Client: My target is the bacterial nitrite reductase small subunit NirD: MNAVVSESNDWLEIGKIEDIPKLGSRVVKRAEGDIAIFRNSDNEVFALLNRCPHKGGPLSEGIVYGKTVTCPMHNWCLGLNNGEAVAPDEGCTPTYPIKIEGEKVFLSLQQQNDCEAETE

My starting nanobody, numbered sequentially, is: EVQLVESGGGLVQAGGSLRLFCAASGFTVSNYFMAWLRQAPGKRREWVALILIDGRTYYADSVKDRFTISRDNAKNTVSLQMNSLKPEDTAIYFCARLSSDERPLWGQGTQVTVSS

Structure prediction before any mutation:
Amino acid sequence: MNAVVSESNDWLEIGKIEDIPKLGSRVVKRAEGDIAIFRNSDNEVFALLNRCPHKGGPLSEGIVYGKTVTCPMHNWCLGLNNGEAVAPDEGCTPTYPIKIEGEKVFLSLQQQNDCEAETE
Amino acid sequence: EVQLVESGGGLVQAGGSLRLFCAASGFTVSNYFMAWLRQAPGKRREWVALILIDGRTYYADSVKDRFTISRDNAKNTVSLQMNSLKPEDTAIYFCARLSSDERPLWGQGTQVTVSS
Repeated sequence: MNAVVSESNDWLEIGKIEDIPKLGSRVVKRAEGDIAIFRNSDNEVFALLNRCPHKGGPLSEGIVYGKTVTCPMHNWCLGLNNGEAVAPDEGCTPTYPIKIEGEKVFLSLQQQNDCEAETE
Repeated sequence: EVQLVESGGGLVQAGGSLRLFCAASGFTVSNYFMAWLRQAPGKRREWVALILIDGRTYYADSVKDRFTISRDNAKNTVSLQMNSLKPEDTAIYFCARLSSDERPLWGQGTQVTVSS
């Protein structure tokens, strides 16, 4: 019996949902790696390491559609909810928890998925 | 065979208008997110307009209120009406099919040149 407790108590208020461009992103700068905060057409919000697993391009420059974002440098796309490349491509990028309370957006820096970021 | 073919590009003076067309074959445009993108010399490809499966449309800030994306399901085409064109709109324009289950599909592009 091995339960993984991934819940984080460290919620960082990063702004309001209206601060994130619809079909776009806002970047949280970090020494450990930037995090892109995406907002889709239905006002869902997602947080991913701002790095495409293929060659490290900034996902913040990709096209957001539904729960998917394109890689800006190549013909890959990734699921915003799980950080995984769409088949036939293989790879992933870290995702981070987002919590919305009213208009406020909170980010946890505790990685949610089991992805180890890779480069080609 | 699945294919996208853009047309309607050309040379136009600033303030002018152009209408681009994207003909799709091998799939139905209304079943996908369809987009127009552009790439100016020395720059990365940037999105311009998006039409959702349900028909809602969205635009990049730089083209909002000047460009209109639409689709014609009977002809299986997507179009981009471009008004009040500026020299900075000069680029190769690409039509794209986007989905959550497959890689993006791109056309070959059509050149738009806006002279001052």

Consultant: Every structure and effect here comes from comparing computed models, with nothing measured.

Client: I'm worried Y58R/S100E/E102D might wreck binding. Should I be?

Consultant: Yes, predicted binding is far worse. The binder's Tyr58 originally rests against target Lys22, Leu23 and Ser41, while its Ser100 and Glu102 only graze NirD. Arginine might be repelled by Lys22, but no reliable complex emerges to show which swap matters.

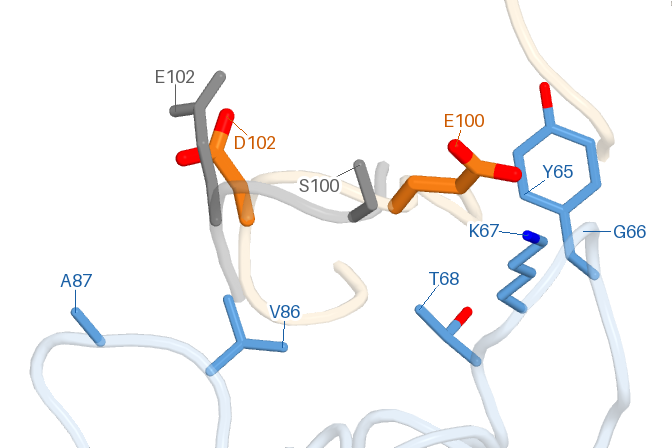
S100E and E102D near target Tyr65, Thr68 and Val86, with old side chains gray, new ones orange and target residues blue. The close-ups each come from a single predicted structure, whose polar contacts are dashed; only those that persist from model to model count as bonds in the text.

Client: F33Y/S100E: keep or toss, binding-wise?

Consultant: Keep; predicted binding improves, making this the current lead. In the binder's CDR1, Tyr33 meets target Tyr65 as phenylalanine did. In CDR3, Glu100 now lies against target Tyr65 and Gly66 and hydrogen-bonds to Thr68 and the Lys67 backbone. Its longer reach probably helps, though the swaps aren't separated.

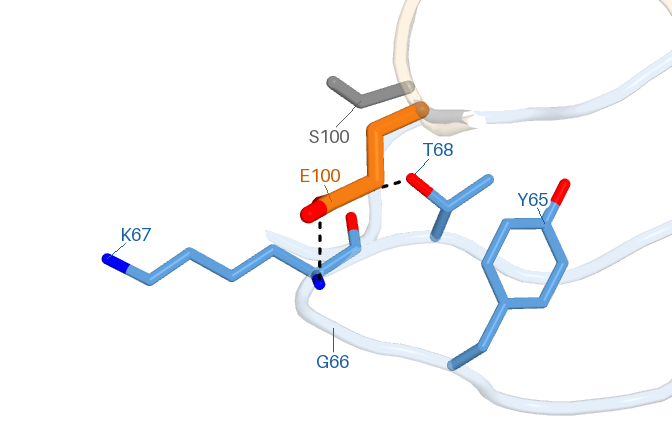
S100E beside target Tyr65, Gly66, Lys67 and Thr68.

Client: What is the expected binding outcome of R56L/Y58L/D101E?

Consultant: Probably diminished binding. In the binder's CDR2, uncharged Leu56 cannot keep arginine's salt bridge to target Asp42, and Leu58 loses target Lys22. Binder position 101 stays peripheral, so the CDR2 losses are likelier causes.

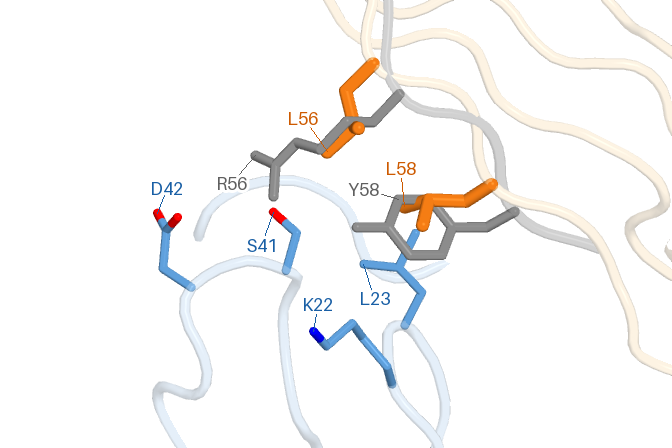
R56L and Y58L near target Lys22, Leu23, Ser41 and Asp42.

Client: With Y33V/D101Y/R103Y, is binding tightened or loosened?

Consultant: Greatly loosened, by the look of the prediction, which finds no dependable arrangement. The binder gives up its ring against target Tyr65 and the Arg103 charge that pairs with target Asp89. Either loss could matter.

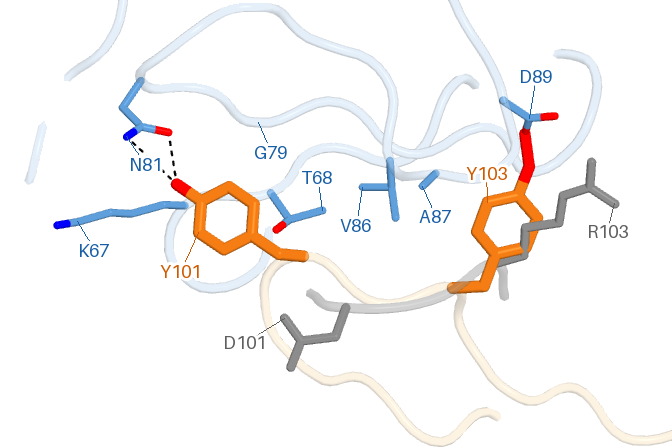
D101Y and R103Y near target Val86, Ala87 and Asp89.

Client: Does L50M/Y58L/L98I weaken or strengthen the association?

Consultant: It weakens it sharply in the model, leaving the binder's placement uncertain. In the current lead, Leu50 skims the target and Leu98 sits against target Ile63 and Tyr65. All three replacements are hydrophobic, so shape may be the problem.

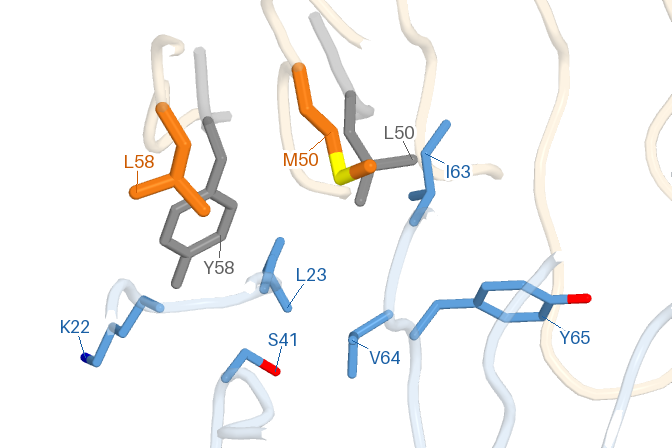
L50M and Y58L near target Lys22, Leu23, Ile63 and Tyr65.

Client: Should I worry about Y33W/E100T/D101S?

Consultant: Yes, binding is predicted to worsen greatly. Binder Trp33 keeps target Tyr65 and adds Gly66, while Ser101 remains marginal. Binder Thr100, however, loses the hydrogen bonds to target Lys67 and Thr68, presumably because it is too short.

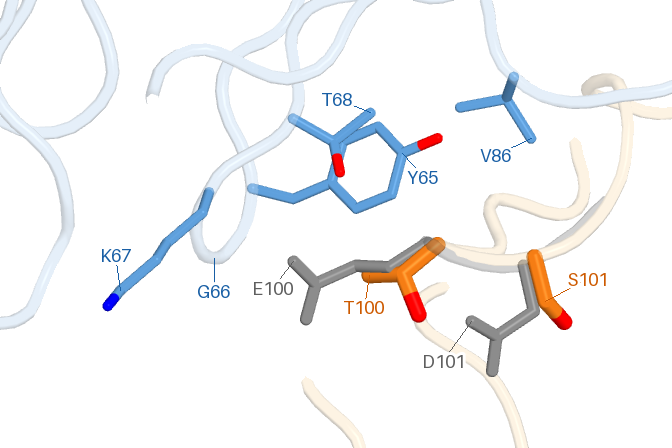
E100T and D101S near target Tyr65, Lys67, Thr68 and Val86.

Client: Keep or toss L50F/L98M/E102F?

Consultant: Toss; predicted binding worsens. Binder Phe50 makes fuller contact with target Leu23, Ile63 and Tyr65, Met98 keeps leucine's partners, and Phe102 hardly engages. The binder's Arg44 slips off target Pro58 and Met73, but the contacts don't clearly explain the decline.

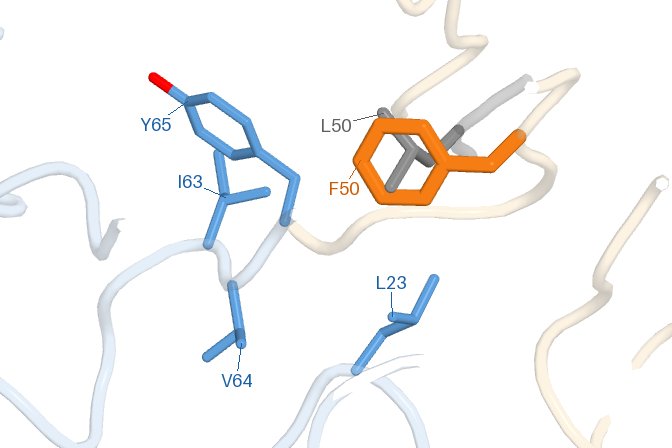
L50F beside target Leu23, Ile63, Val64 and Tyr65.

Client: What should I expect from S30R/L52D/Y58F?

Consultant: Probably improved binding, and this variant becomes the current lead. Binder Phe58 retains target Lys22, Leu23 and Ser41, suggesting the hydroxyl is dispensable. The binder's Arg30 and Asp52 make no lasting contact, but its Trp47 and Leu50 settle against target Leu23. That hydrophobic packing may explain the gain.

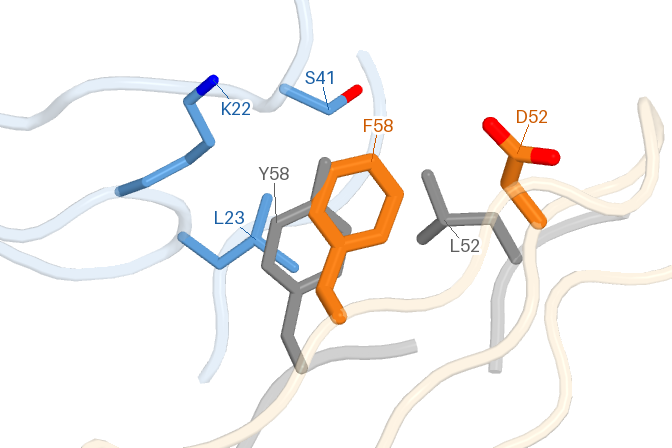
L52D and Y58F near target Lys22, Leu23 and Ser41.

Client: Does I53P/T57I/D101T tighten or loosen binding?

Consultant: The prediction says it tightens, so all three swaps join the current lead. Binder positions 53 and 57 stay clear of the target, and 101 still just brushes target Val86 and Ala87. Binder Pro104 gains contact with target Asn75. The benefit may be indirect, perhaps through loop shape.

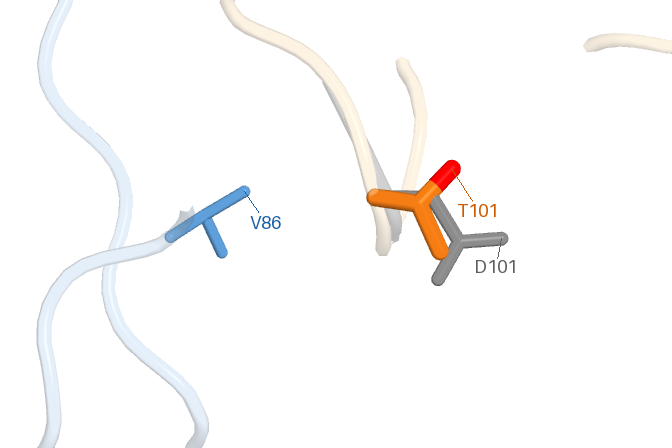
D101T near target Val86.

Client: Does P53I/I57T/E100Q weaken or strengthen the association?

Consultant: It weakens it greatly in the model. Binder Gln100 keeps target Gly66 and the Thr68 hydrogen bond, but loses Tyr65 and the Lys67 backbone bond. Glutamate's charge may matter as well as its length, although undoing two of the previous swaps could also contribute.

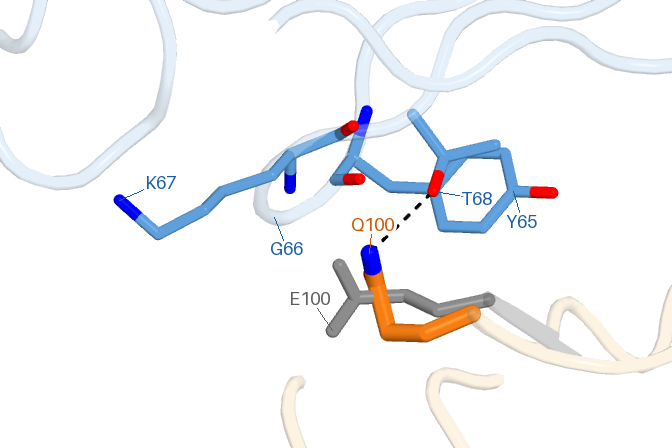
E100Q beside target Tyr65, Gly66, Lys67 and Thr68.

Client: I'm worried Y33W/E100R might wreck binding. Should I be?

Consultant: Yes, predicted binding falls steeply. Binder Trp33 still meets target Tyr65, but Arg100 forms neither of glutamate's hydrogen bonds. Arginine donates hydrogen bonds, whereas this site seems to want an acceptor.

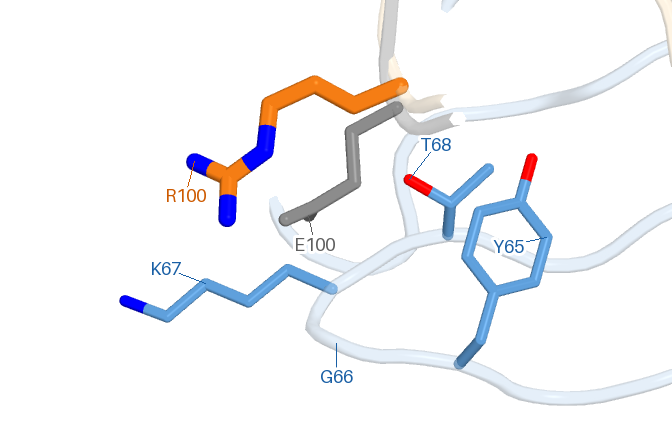
E100R beside target Tyr65, Gly66, Lys67 and Thr68.

Client: S99Q/R103D/P104L: keep or toss?

Consultant: Toss; predicted binding is far worse. Binder Gln99 preserves the hydrogen bond to target Tyr65, which uses the backbone. But binder Asp103 faces target Asp89, replacing a salt bridge with likely repulsion. The binder's Leu104 trades target Asn75, Trp76 and Cys77 for Thr70, and its Glu100 loses the Thr68 bond.

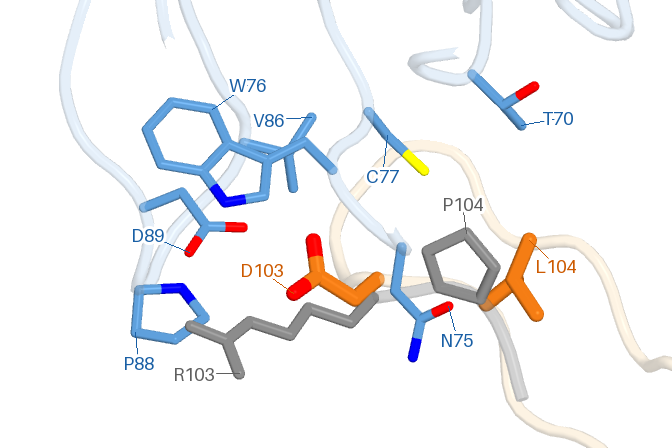
R103D and P104L near target Thr70, Asn75, Cys77 and Asp89.

Client: What is the expected outcome of R56G/F58M/L98F?

Consultant: Probably much diminished binding. Binder Gly56 forfeits the salt bridge to target Asp42. The binder's Met58 adds target Lys22 and its Phe98 adds Thr70, yet its Glu100 loses the bond to Thr68. The extra packing apparently cannot repay those polar losses.

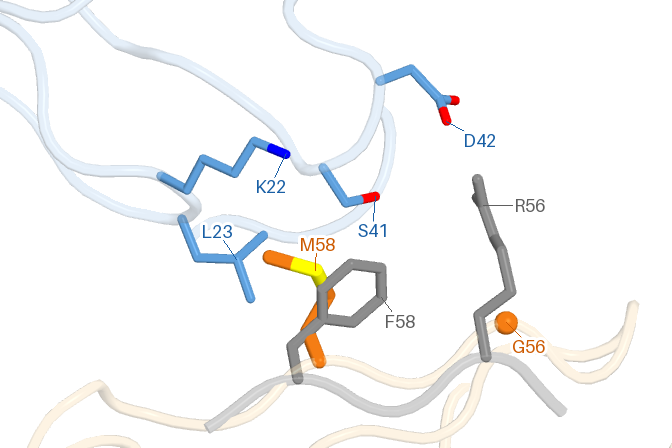
R56G and F58M near target Lys22, Leu23, Ser41 and Asp42.

Client: With Y33F/L98A/E100K, is binding tightened or loosened?

Consultant: Greatly loosened in the prediction, with no trustworthy binding geometry. The binder started with Phe33, so I suspect the others more: Ala98 offers target Tyr65 less surface, and Lys100 brings positive charge near target Lys67.

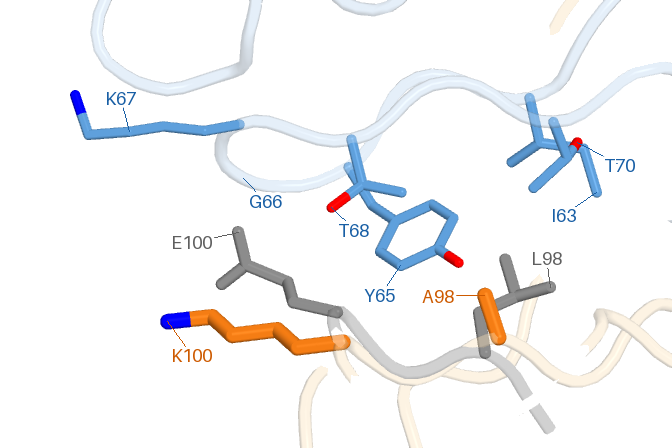
L98A and E100K near target Ile63, Tyr65, Lys67 and Thr68.

Client: Does Y33R/F58I weaken or strengthen the association?

Consultant: It is predicted to weaken it severely, and the model cannot place the binder reliably. Both swaps remove binder rings, one against target Tyr65, the other against Leu23 and Ser41. A flexible charged chain and a branched aliphatic one may be poor substitutes for flat faces.

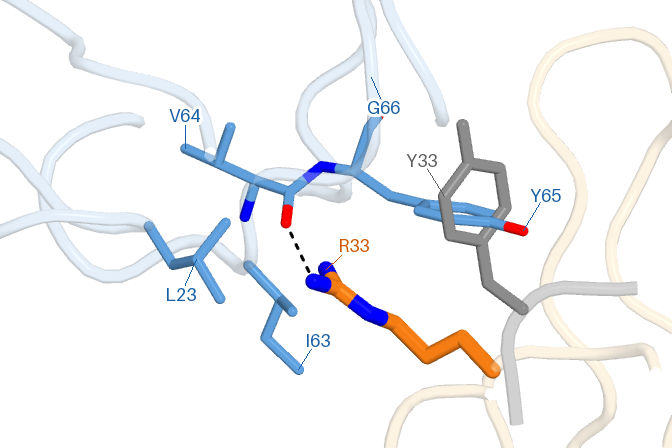
Y33R near target Leu23, Ile63 and Tyr65.

Client: Should Y33W/E100L/P104I worry me?

Consultant: Yes, expect far worse binding. Binder Trp33 and Leu100 both touch target Tyr65, but leucine's side chain cannot hydrogen-bond. Binder Ile104 exchanges target Trp76 for Thr70. Every Trp33 variant also loses Glu100, so tryptophan itself remains unjudged.

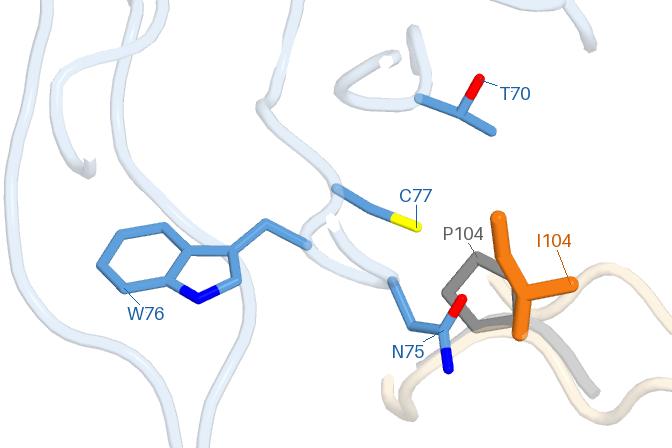
P104I beside target Thr70, Asn75, Trp76 and Cys77.

Client: And L50I/R56I/L98I: keep or toss?

Consultant: Toss; predicted binding is far worse, with no convincing complex. Binder Ile56 cannot pair with target Asp42, and isoleucine's branching near the backbone may fit poorly at binder positions 50 and 98, beside target Tyr65.

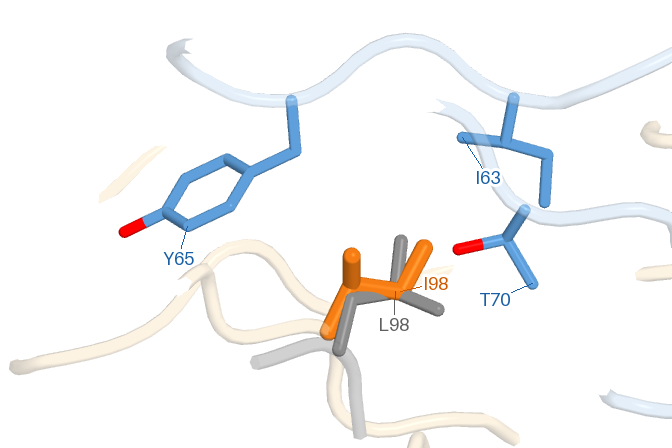
L98I near target Ile63, Tyr65 and Thr70.

Client: Which design comes out best?

Consultant: The one carrying S30R/F33Y/L52D/I53P/T57I/Y58F/S100E/D101T, which has a confidently modelled interface and is predicted to bind far better than the start.

Its sequence is: EVQLVESGGGLVQAGGSLRLFCAASGFTVRNYYMAWLRQAPGKRREWVALIDPDGRIFYADSVKDRFTISRDNAKNTVSLQMNSLKPEDTAIYFCARLSETERPLWGQGTQVTVSS

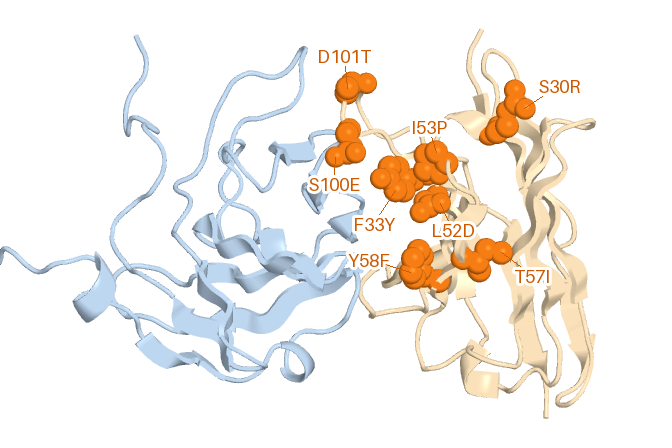
The final complex, with the target pale blue, the binder pale orange and side chains that differ from the start as orange spheres.

Client: So what does NirD want from a binder?

Consultant: The predictions favor surrounding target Tyr65 with an aromatic ring at binder position 33, leucine at 98 and a backbone hydrogen bond from 99. Glutamate at 100 supplies acceptors for target Thr68 and the Lys67 backbone. Target Leu23 and Ile63 suit hydrophobic partners, here the binder's Leu37, Trp47 and Phe58, while its Pro104 and Trp106 engage target Asn75.

They also favor arginines at binder positions 44, 56 and 103, opposite target Glu61, Asp42 and Asp89. Avoid removing those charges, replacing Glu100, or giving up the rings at 33 and 58 for extra packing elsewhere. Because the swaps come in groups, each preference remains an inference.